A tyrosine next to the very end of the target's chain stands out in this site, with both chains of an antibody Fv gathered around it. The target is a Baseplate J/gp47 family protein from Clostridium sp. JS66.

Target sequence: MFLNDKTIRPLTDKVEVKAPLTVSYSINLTYYISNDNLGMIERIQNEVNTAIQDFILWQKSKIGRDINPSILISNIVSAGASRADVISPIFTSLADNQVASLNTTTINYGGTIYG

Starting Fv: VH: QVQLQESGPGLVKPSETLSLTCTVSGGSINLNKFAWGWIRQPPGKGLEWIGSILKGGKTYYNPSLKSRVTISVDTSKNQFSLKMNSMTAADTAVYYCARLNIARRRDSPRQFLDSVLYWGQGTLVTVSS VL: QSALTQPPSVSGAPGQRVAISCTGSSAKIRADSKFHWYQQLPRTAPKLLIYGNDKRFSGVPDRFSGSQSGTSASLVITGLQPEDEADYFCQSYDSSVNALVFGTGTKVTVL

Structure prediction before any mutation:
């Protein structure tokens, strides 16, 4: 009979919860709206701003989530932009103990694009 | 819906300076999103673009008026303004403020002033002694 | 010398077709320029009618159409109605001086 096994430990003993390490990124992009949507420019601009904010929140909501500019571009295009040229962020793999932290944001509207 | 309203004096003496203000409502002035400008129309005649202000506070003016025109923005009041020096009788016109689209071609980084999206109702300015 | 020249007037009976030309100076207007059209009803501000050569702005009836050929443009009104009596202006961009340019204007009269 084995009553005291020193290999069995309470979960609360020796368990430390540590804040994740932060990985800084910045947003620097230019987006465009199709000239076919001239009457909707201001609405699409607002929806693009919302889509970028949604990306920022989504990016920090999970530890170990890779920084993926393709998701950012997808959000912007789904909001009604016809094109997004992203200088930053670049794809960055995050470890299980790392979380993305936004530094600076530069969002340029490039105007309508004829096409 | 964005709306634009001109305000300023209806009468200006020759050689004096015209000062007009455009108040924007139903939206905000954002030079990163649109251009903002002034266009005039002498009574019974055609339209003449005066100038526009764009991203970074950059201004473009009609070459024929450039030496005597200044356009500025006050974002805290959601207004932009026209100042035109040395007025003459030839400057008698209805003055419109406007919001303009900025566009580019697919494979060029160069932006250009495109269409006039919205116009103010216009204000008549008479230059008379 | 105007960069964009329009006929001073055109007229038609109700239901007819009228066309307004906008002839660009090749010295000032690029062959790939975009043309816009404005309707100015009596004693009112102009309003955007056609943009990007051939697109109708919001609320514009489909009897209005635009086209472009080289440095010139055309506005066509089919099924002409009394409320179409107005002044019409084309507009483009003179890249040589970075300036907006308006056409000379055309009065449409409905007979």

That tyrosine is target Y114, and its strand pairs with the backbone of the antibody's CDR-H3. Nearby, CDR-H1 meets a target helix carrying I41, E42 and Q45, while VL covers the target loop from N35 to L38. Antibody residues are marked VH or VL and numbered sequentially along each chain.

All structures and outcomes here come from computation, not measurement. Each round makes swaps in the template, the best design so far, and is judged against it.

## Round 1

Q: Do VH A103→Y and VL Y51→L predict a stronger binder, a weaker binder or no change?

A: A far weaker binder is predicted. In the template, VH A103 rests against target Y114, while framework residue VL Y51 touches target N35 and L38 and hydrogen-bonds to the D36 backbone. The variant cannot be placed reliably, so crowding by the new tyrosine and loss of that bond are only possible causes.

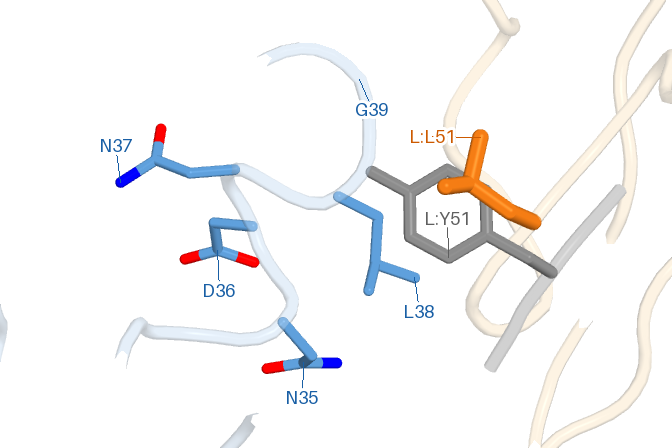
VL Y51→L, with the old side chain gray, the new one orange and target residues N35 to G39 blue. Dashes in these pictures mark polar contacts in a single prediction; only those that persist from model to model count as bonds in the text.

## Round 2

Q: Which tag fits the prediction for VH Q111→L with VL K34→R: better, worse or tie?

A: Tie. Leucine gives up the glutamine's hydrogen bond to the target G110 backbone, and arginine leans on target Y114 as lysine does. New contacts from VH I102 to target Y109 and T112 may offset the loss. The template stays.

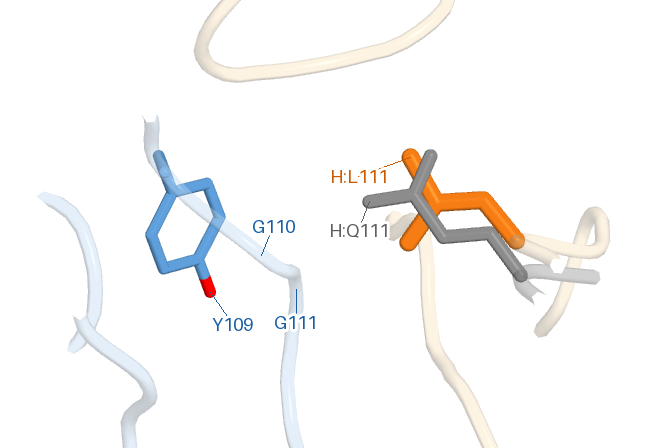
VH Q111→L beside target Y109, G110 and G111.

## Round 3

Q: Should we expect VH K33→L to boost binding?

A: Yes, a boost is predicted. The CDR-H1 lysine lies against target Q45 and hydrogen-bonds to Q45 and N46. Leucine drops those bonds but touches both Q45 and target Y109, while VH F34 loses its contact with Q45. A nonpolar side chain against the aromatic ring plausibly outweighs these losses. VH L33 joins the template.

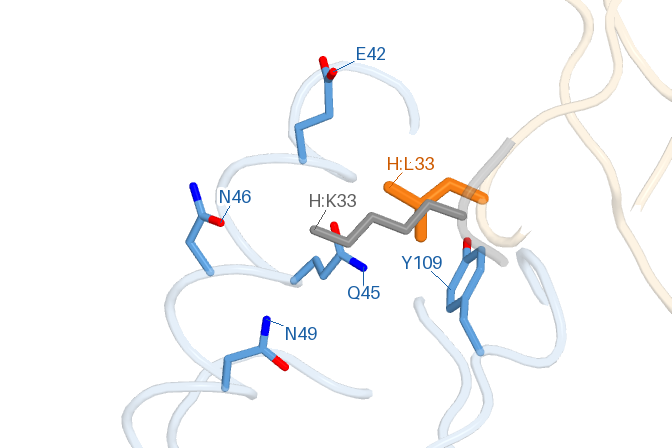
VH K33→L near target E42, Q45, N46 and Y109.

## Round 4

Q: What's the likely effect of VH D114→T with VL F57→D?

A: A predicted loss in binding. Threonine still touches target Y114 but lacks the aspartate's hydrogen bond to it. VL F57 only grazes target L38 and G39, and its replacement finds no lasting partner. Either the missing bond or a charge near nonpolar L38 could be responsible. Neither swap is kept.

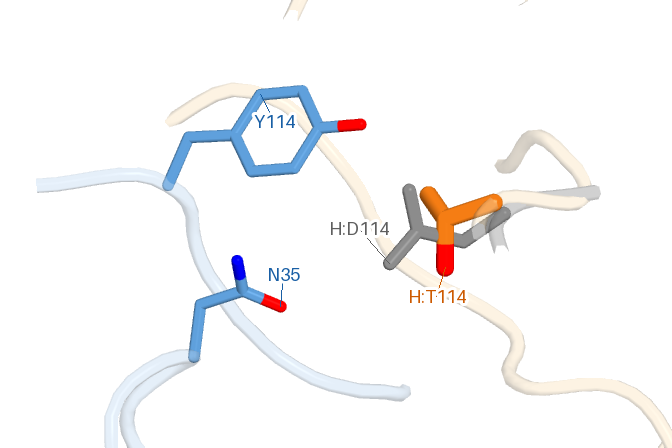
VH D114→T with target N35 and Y114.

## Round 5

Q: Where does VH F112→H belong: stronger binder, weaker binder or no change?

A: No real change is predicted. Histidine loses the phenylalanine's contact with target Y114, and VH A103 and R104 also lose contacts there. VH Q111 gains contacts with target Y109 and G110, which may compensate. The template keeps phenylalanine.

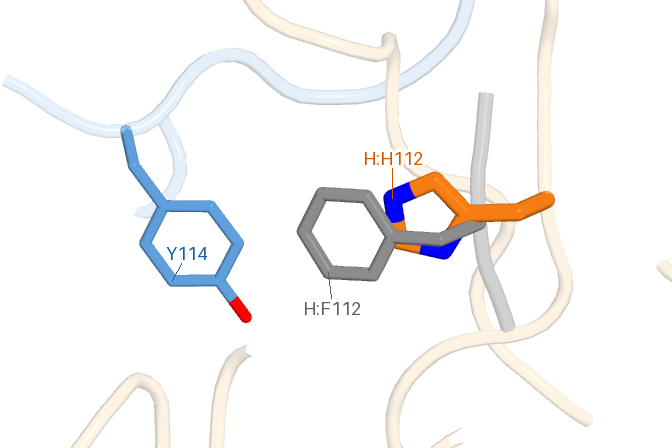
VH F112→H beside target Y114.

## Round 6

Q: Is the VH D114→G variant better, worse or a tie?

A: Worse, by prediction. The aspartate both touches and hydrogen-bonds to target Y114, whereas glycine does neither. This lone swap shows that the aspartate helps in this template, perhaps through those contacts, perhaps because glycine loosens CDR-H3. The aspartate stays.

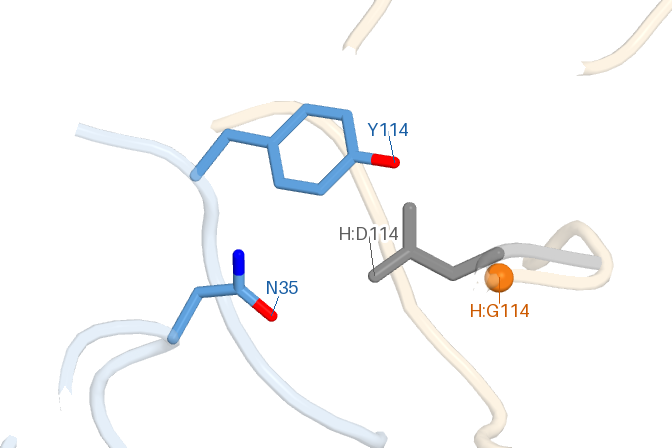
VH D114→G with target N35 and Y114.

## Round 7

Q: Should we expect a boost from VH R104→L with VH D114→L?

A: No, expect a steep decline. VH R104 pairs its backbone with target T112 and Y114 and reaches target Y32, while VH D114 bonds to target Y114. Leucine side chains cannot hydrogen-bond, which may matter, but the variant yields no trustworthy arrangement to inspect. Both swaps are dropped.

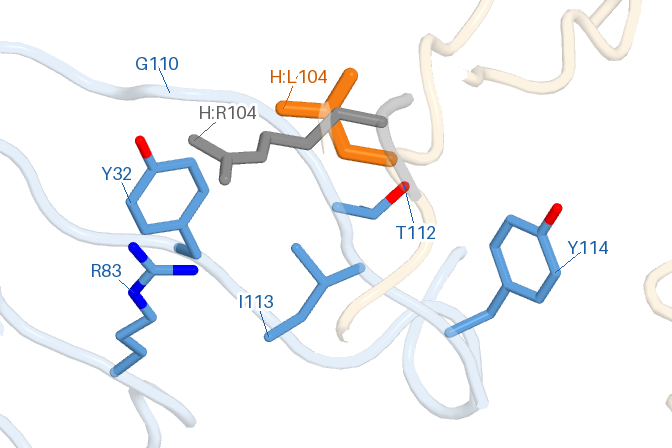
VH R104→L among target Y32, R83, T112, I113 and Y114.

## Round 8

Q: What's the likely effect of VL S96→R?

A: Likely no real change in predicted binding. Neither residue at this CDR-L3 position holds a contact with the target, which probably explains why the added charge matters so little. VH R106 gains a contact with target I113, but the template stands.

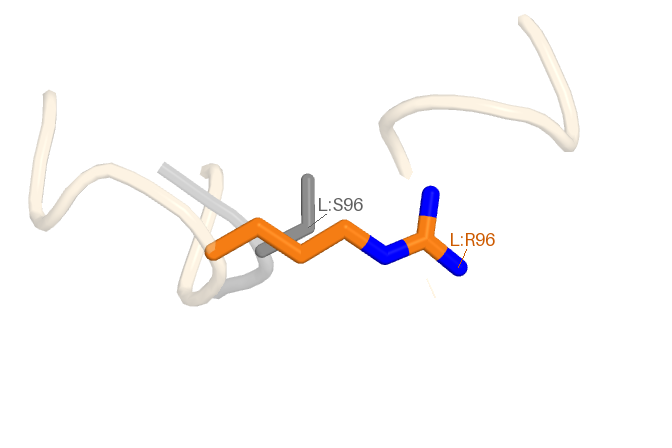
VL S96→R, with no target residue close enough to draw.

## Round 9

Q: Do VH L33→F and VL G52→S make a stronger binder, a weaker binder or no difference?

A: A much weaker binder is predicted. Phenylalanine keeps the leucine's contact with target Y109 but loses Q45. Serine, replacing a glycine that brushes target Y114, adds a hydrogen bond to target N35. Elsewhere, VH K55 loses its bond to target N108, and VH D114 and VL Y51 stop packing against target Y114 and N35, respectively. Extra bulk at either position may disturb the fit, and neither swap is kept.

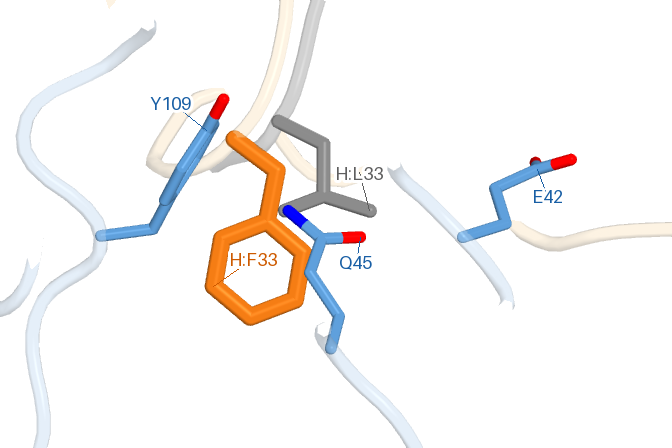
VH L33→F near target E42, Q45 and Y109.

## Round 10

Q: How would you tag VL R30→G with VL K34→I: better, worse or tie?

A: Better, in the prediction. VL position 30 has no stable target contact before or after, and isoleucine sits against target Y114 as lysine does. VH R106 gains target I113, while VL Y51 loses its bond to target D36. A nonpolar neighbour may suit Y114, or glycine may relax CDR-L1, but the effects cannot be separated. Both swaps enter the template.

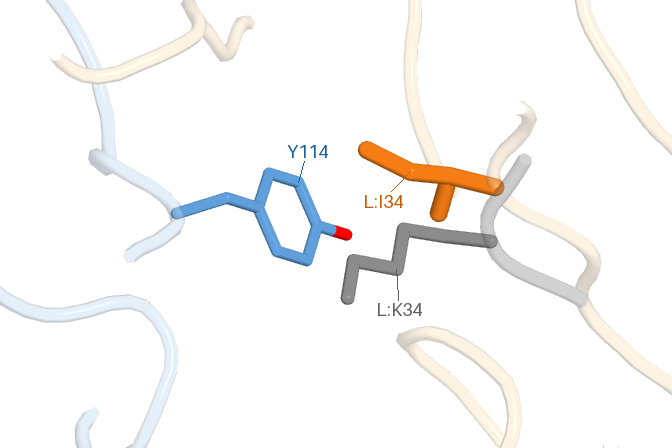
VL K34→I beside target Y114.

## Round 11

Q: Should we expect VH S115→P with VL I34→P to boost binding?

A: Yes, a boost is expected. VH S115 only skims target L38, whereas proline settles against it, and the VL proline keeps the contact with target Y114. CDR-H3 contacts shift: VH R105 now meets Y114 and VH I102 adds a bond to target T112, while VH F112 leaves Y114 and VH Q111 and D114 lose their hydrogen bonds to the target. Proline rings may supply both nonpolar surface and stiffness. The pair is carried forward.

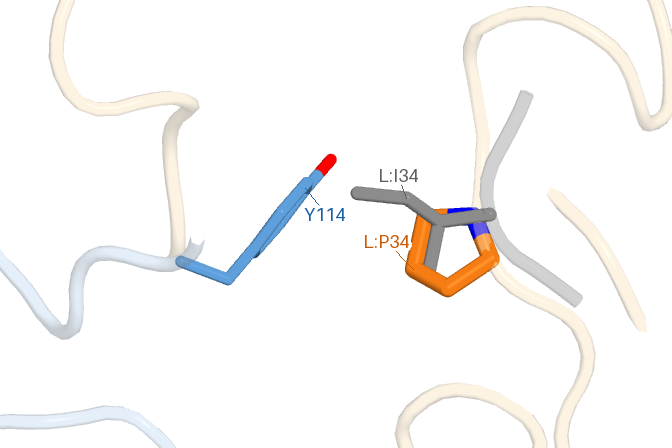
VL I34→P beside target Y114.

## Round 12

Q: What's the likely effect of VL S96→R with VL V97→L?

A: Predicted binding stays about the same. Neither CDR-L3 position engages the target steadily, before or after, so the extra charge and bulk seem to have nothing to act on. The template is unchanged.

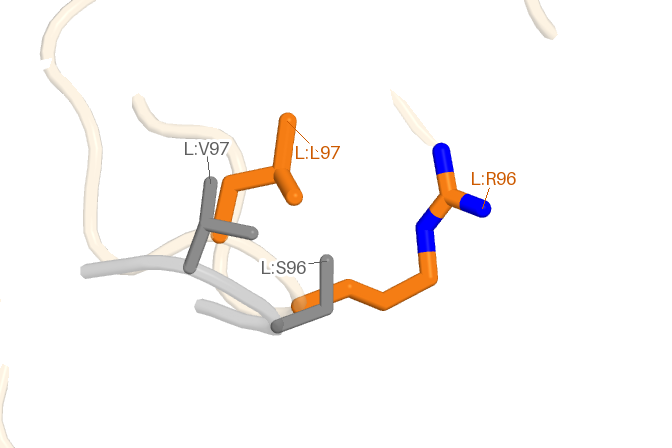
VL S96→R and V97→L, with no target residue near enough to show.

## Round 13

Q: Which bin takes VH F34→Y with VL P34→R: stronger, weaker or unchanged?

A: Weaker, as modelled. Tyrosine covers target I41 and E42 just as phenylalanine does, and arginine takes over the proline's contact with target Y114. The contacts do not explain the decline. The template keeps VH F34 and VL P34.

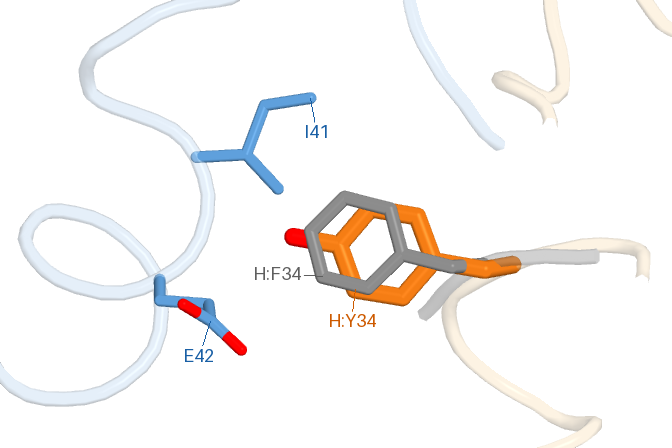
VH F34→Y with target I41 and E42.

## Round 14

Q: Does VH R99→Y with VL F57→Y come out better, worse or tied?

A: Far worse in predicted binding. VH R99 forms a salt bridge with target E42, which tyrosine cannot replace, and VH L33 and F34 lose contact with target Q45 and E42, respectively. The VL tyrosine keeps target L38 and adds G39. The broken bridge is the likelier cause, though it is not tested alone. Both swaps are discarded.

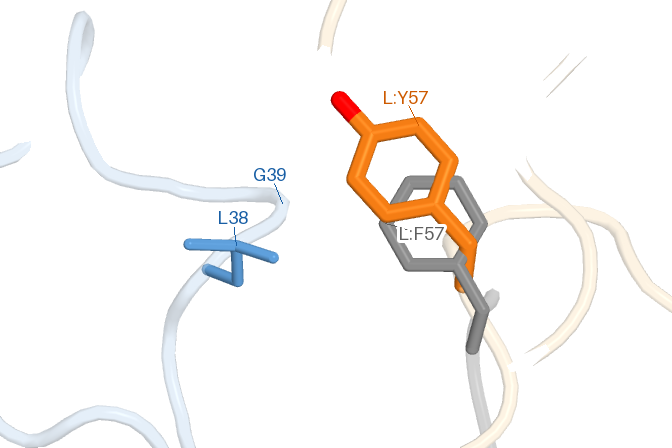
VL F57→Y beside target L38 and G39.

## Round 15

Q: Should we expect a boost from VH N32→G with VH L33→D?

A: No, expect a large decline. VH position 32 makes only glancing contact either way. Aspartate retains target Y109 but loses Q45, while VH F34 loses target E42 and VL Y51 loses target N35. A negative charge near E42 may be unwelcome, and glycine may loosen the loop. The template stays.

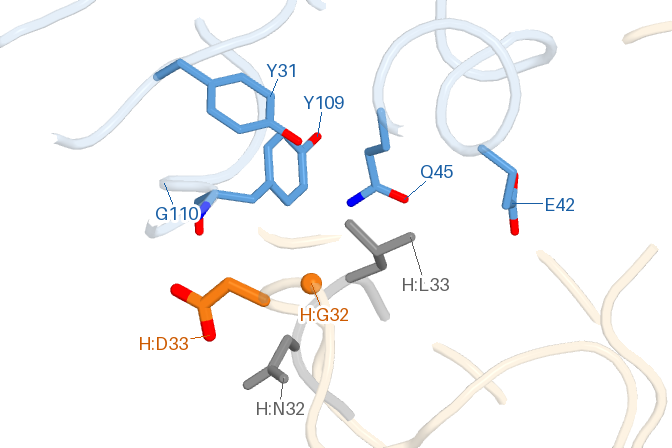
VH L33→D and N32→G near target E42, Q45 and Y109.

## Round 16

Q: What's the likely effect of VH R99→E with VH R106→L?

A: A large predicted loss. Glutamate removes the salt bridge to target E42 and may repel it. VH R106 hydrogen-bonds with target R83, Y114 and G115, whereas leucine merely rests on target I113. Both the helix and the strand lose partners, so neither swap can take sole blame, and neither is kept.

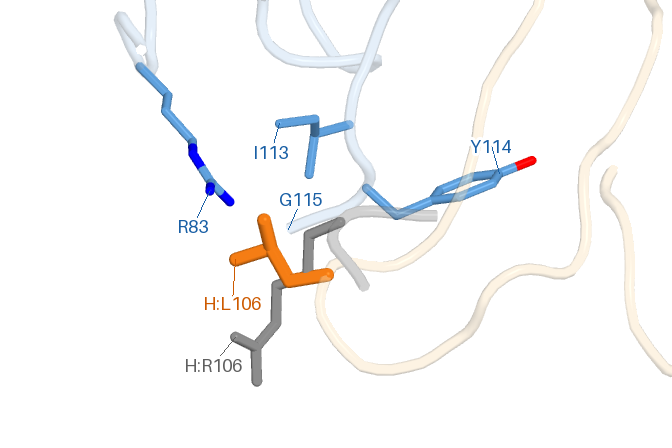
VH R106→L among target R83, I113, Y114 and G115.

## What the target favors

The best design is the template from round 11, predicted to bind far better than the start. It carries VH K33→L, VH S115→P, VL R30→G and VL K34→P.

Final Fv: VH: QVQLQESGPGLVKPSETLSLTCTVSGGSINLNLFAWGWIRQPPGKGLEWIGSILKGGKTYYNPSLKSRVTISVDTSKNQFSLKMNSMTAADTAVYYCARLNIARRRDSPRQFLDPVLYWGQGTLVTVSS VL: QSALTQPPSVSGAPGQRVAISCTGSSAKIGADSPFHWYQQLPRTAPKLLIYGNDKRFSGVPDRFSGSQSGTSASLVITGLQPEDEADYFCQSYDSSVNALVFGTGTKVTVL

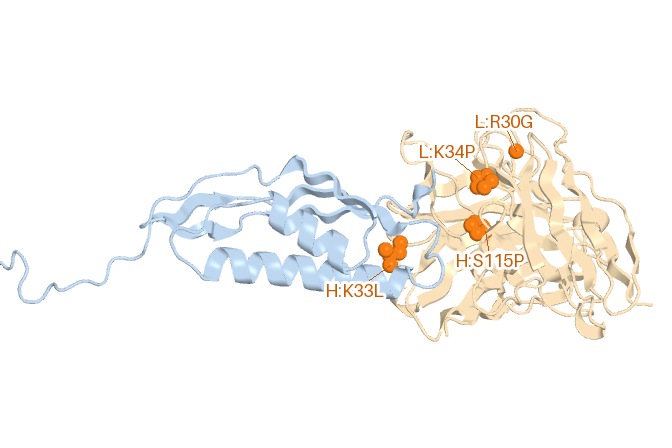
The final complex, with the target pale blue, the binder pale orange and side chains that differ from the start as orange spheres.

The predictions favor a CDR-H3 whose backbone pairs with target T112 and Y114 through VH I102, R104 and R106. Around it they favor nonpolar contacts: VH L33 against target Q45 and Y109, VH F34 on target I41, VL P34 on target Y114, and VH P115, VH L117 and VL F57 around target L38. Among the kept swaps, only VH K33→L shows its benefit alone.

The favored design also matches charges, with VH R99 facing target E42 and VL K55 facing target D36, and keeps VL Y51 bonded to the backbone of target N35 and D36. Aspartate remains the safest choice at VH 114, although its hydrogen bond is absent from the final model.

The predictions argue against glycine at VH 114 and, from paired swaps only, against replacing VH R99, R104, R106 or VL Y51, or placing phenylalanine or aspartate at VH 33. Swaps at VL 96 and 97, away from the target, bring no predicted gain.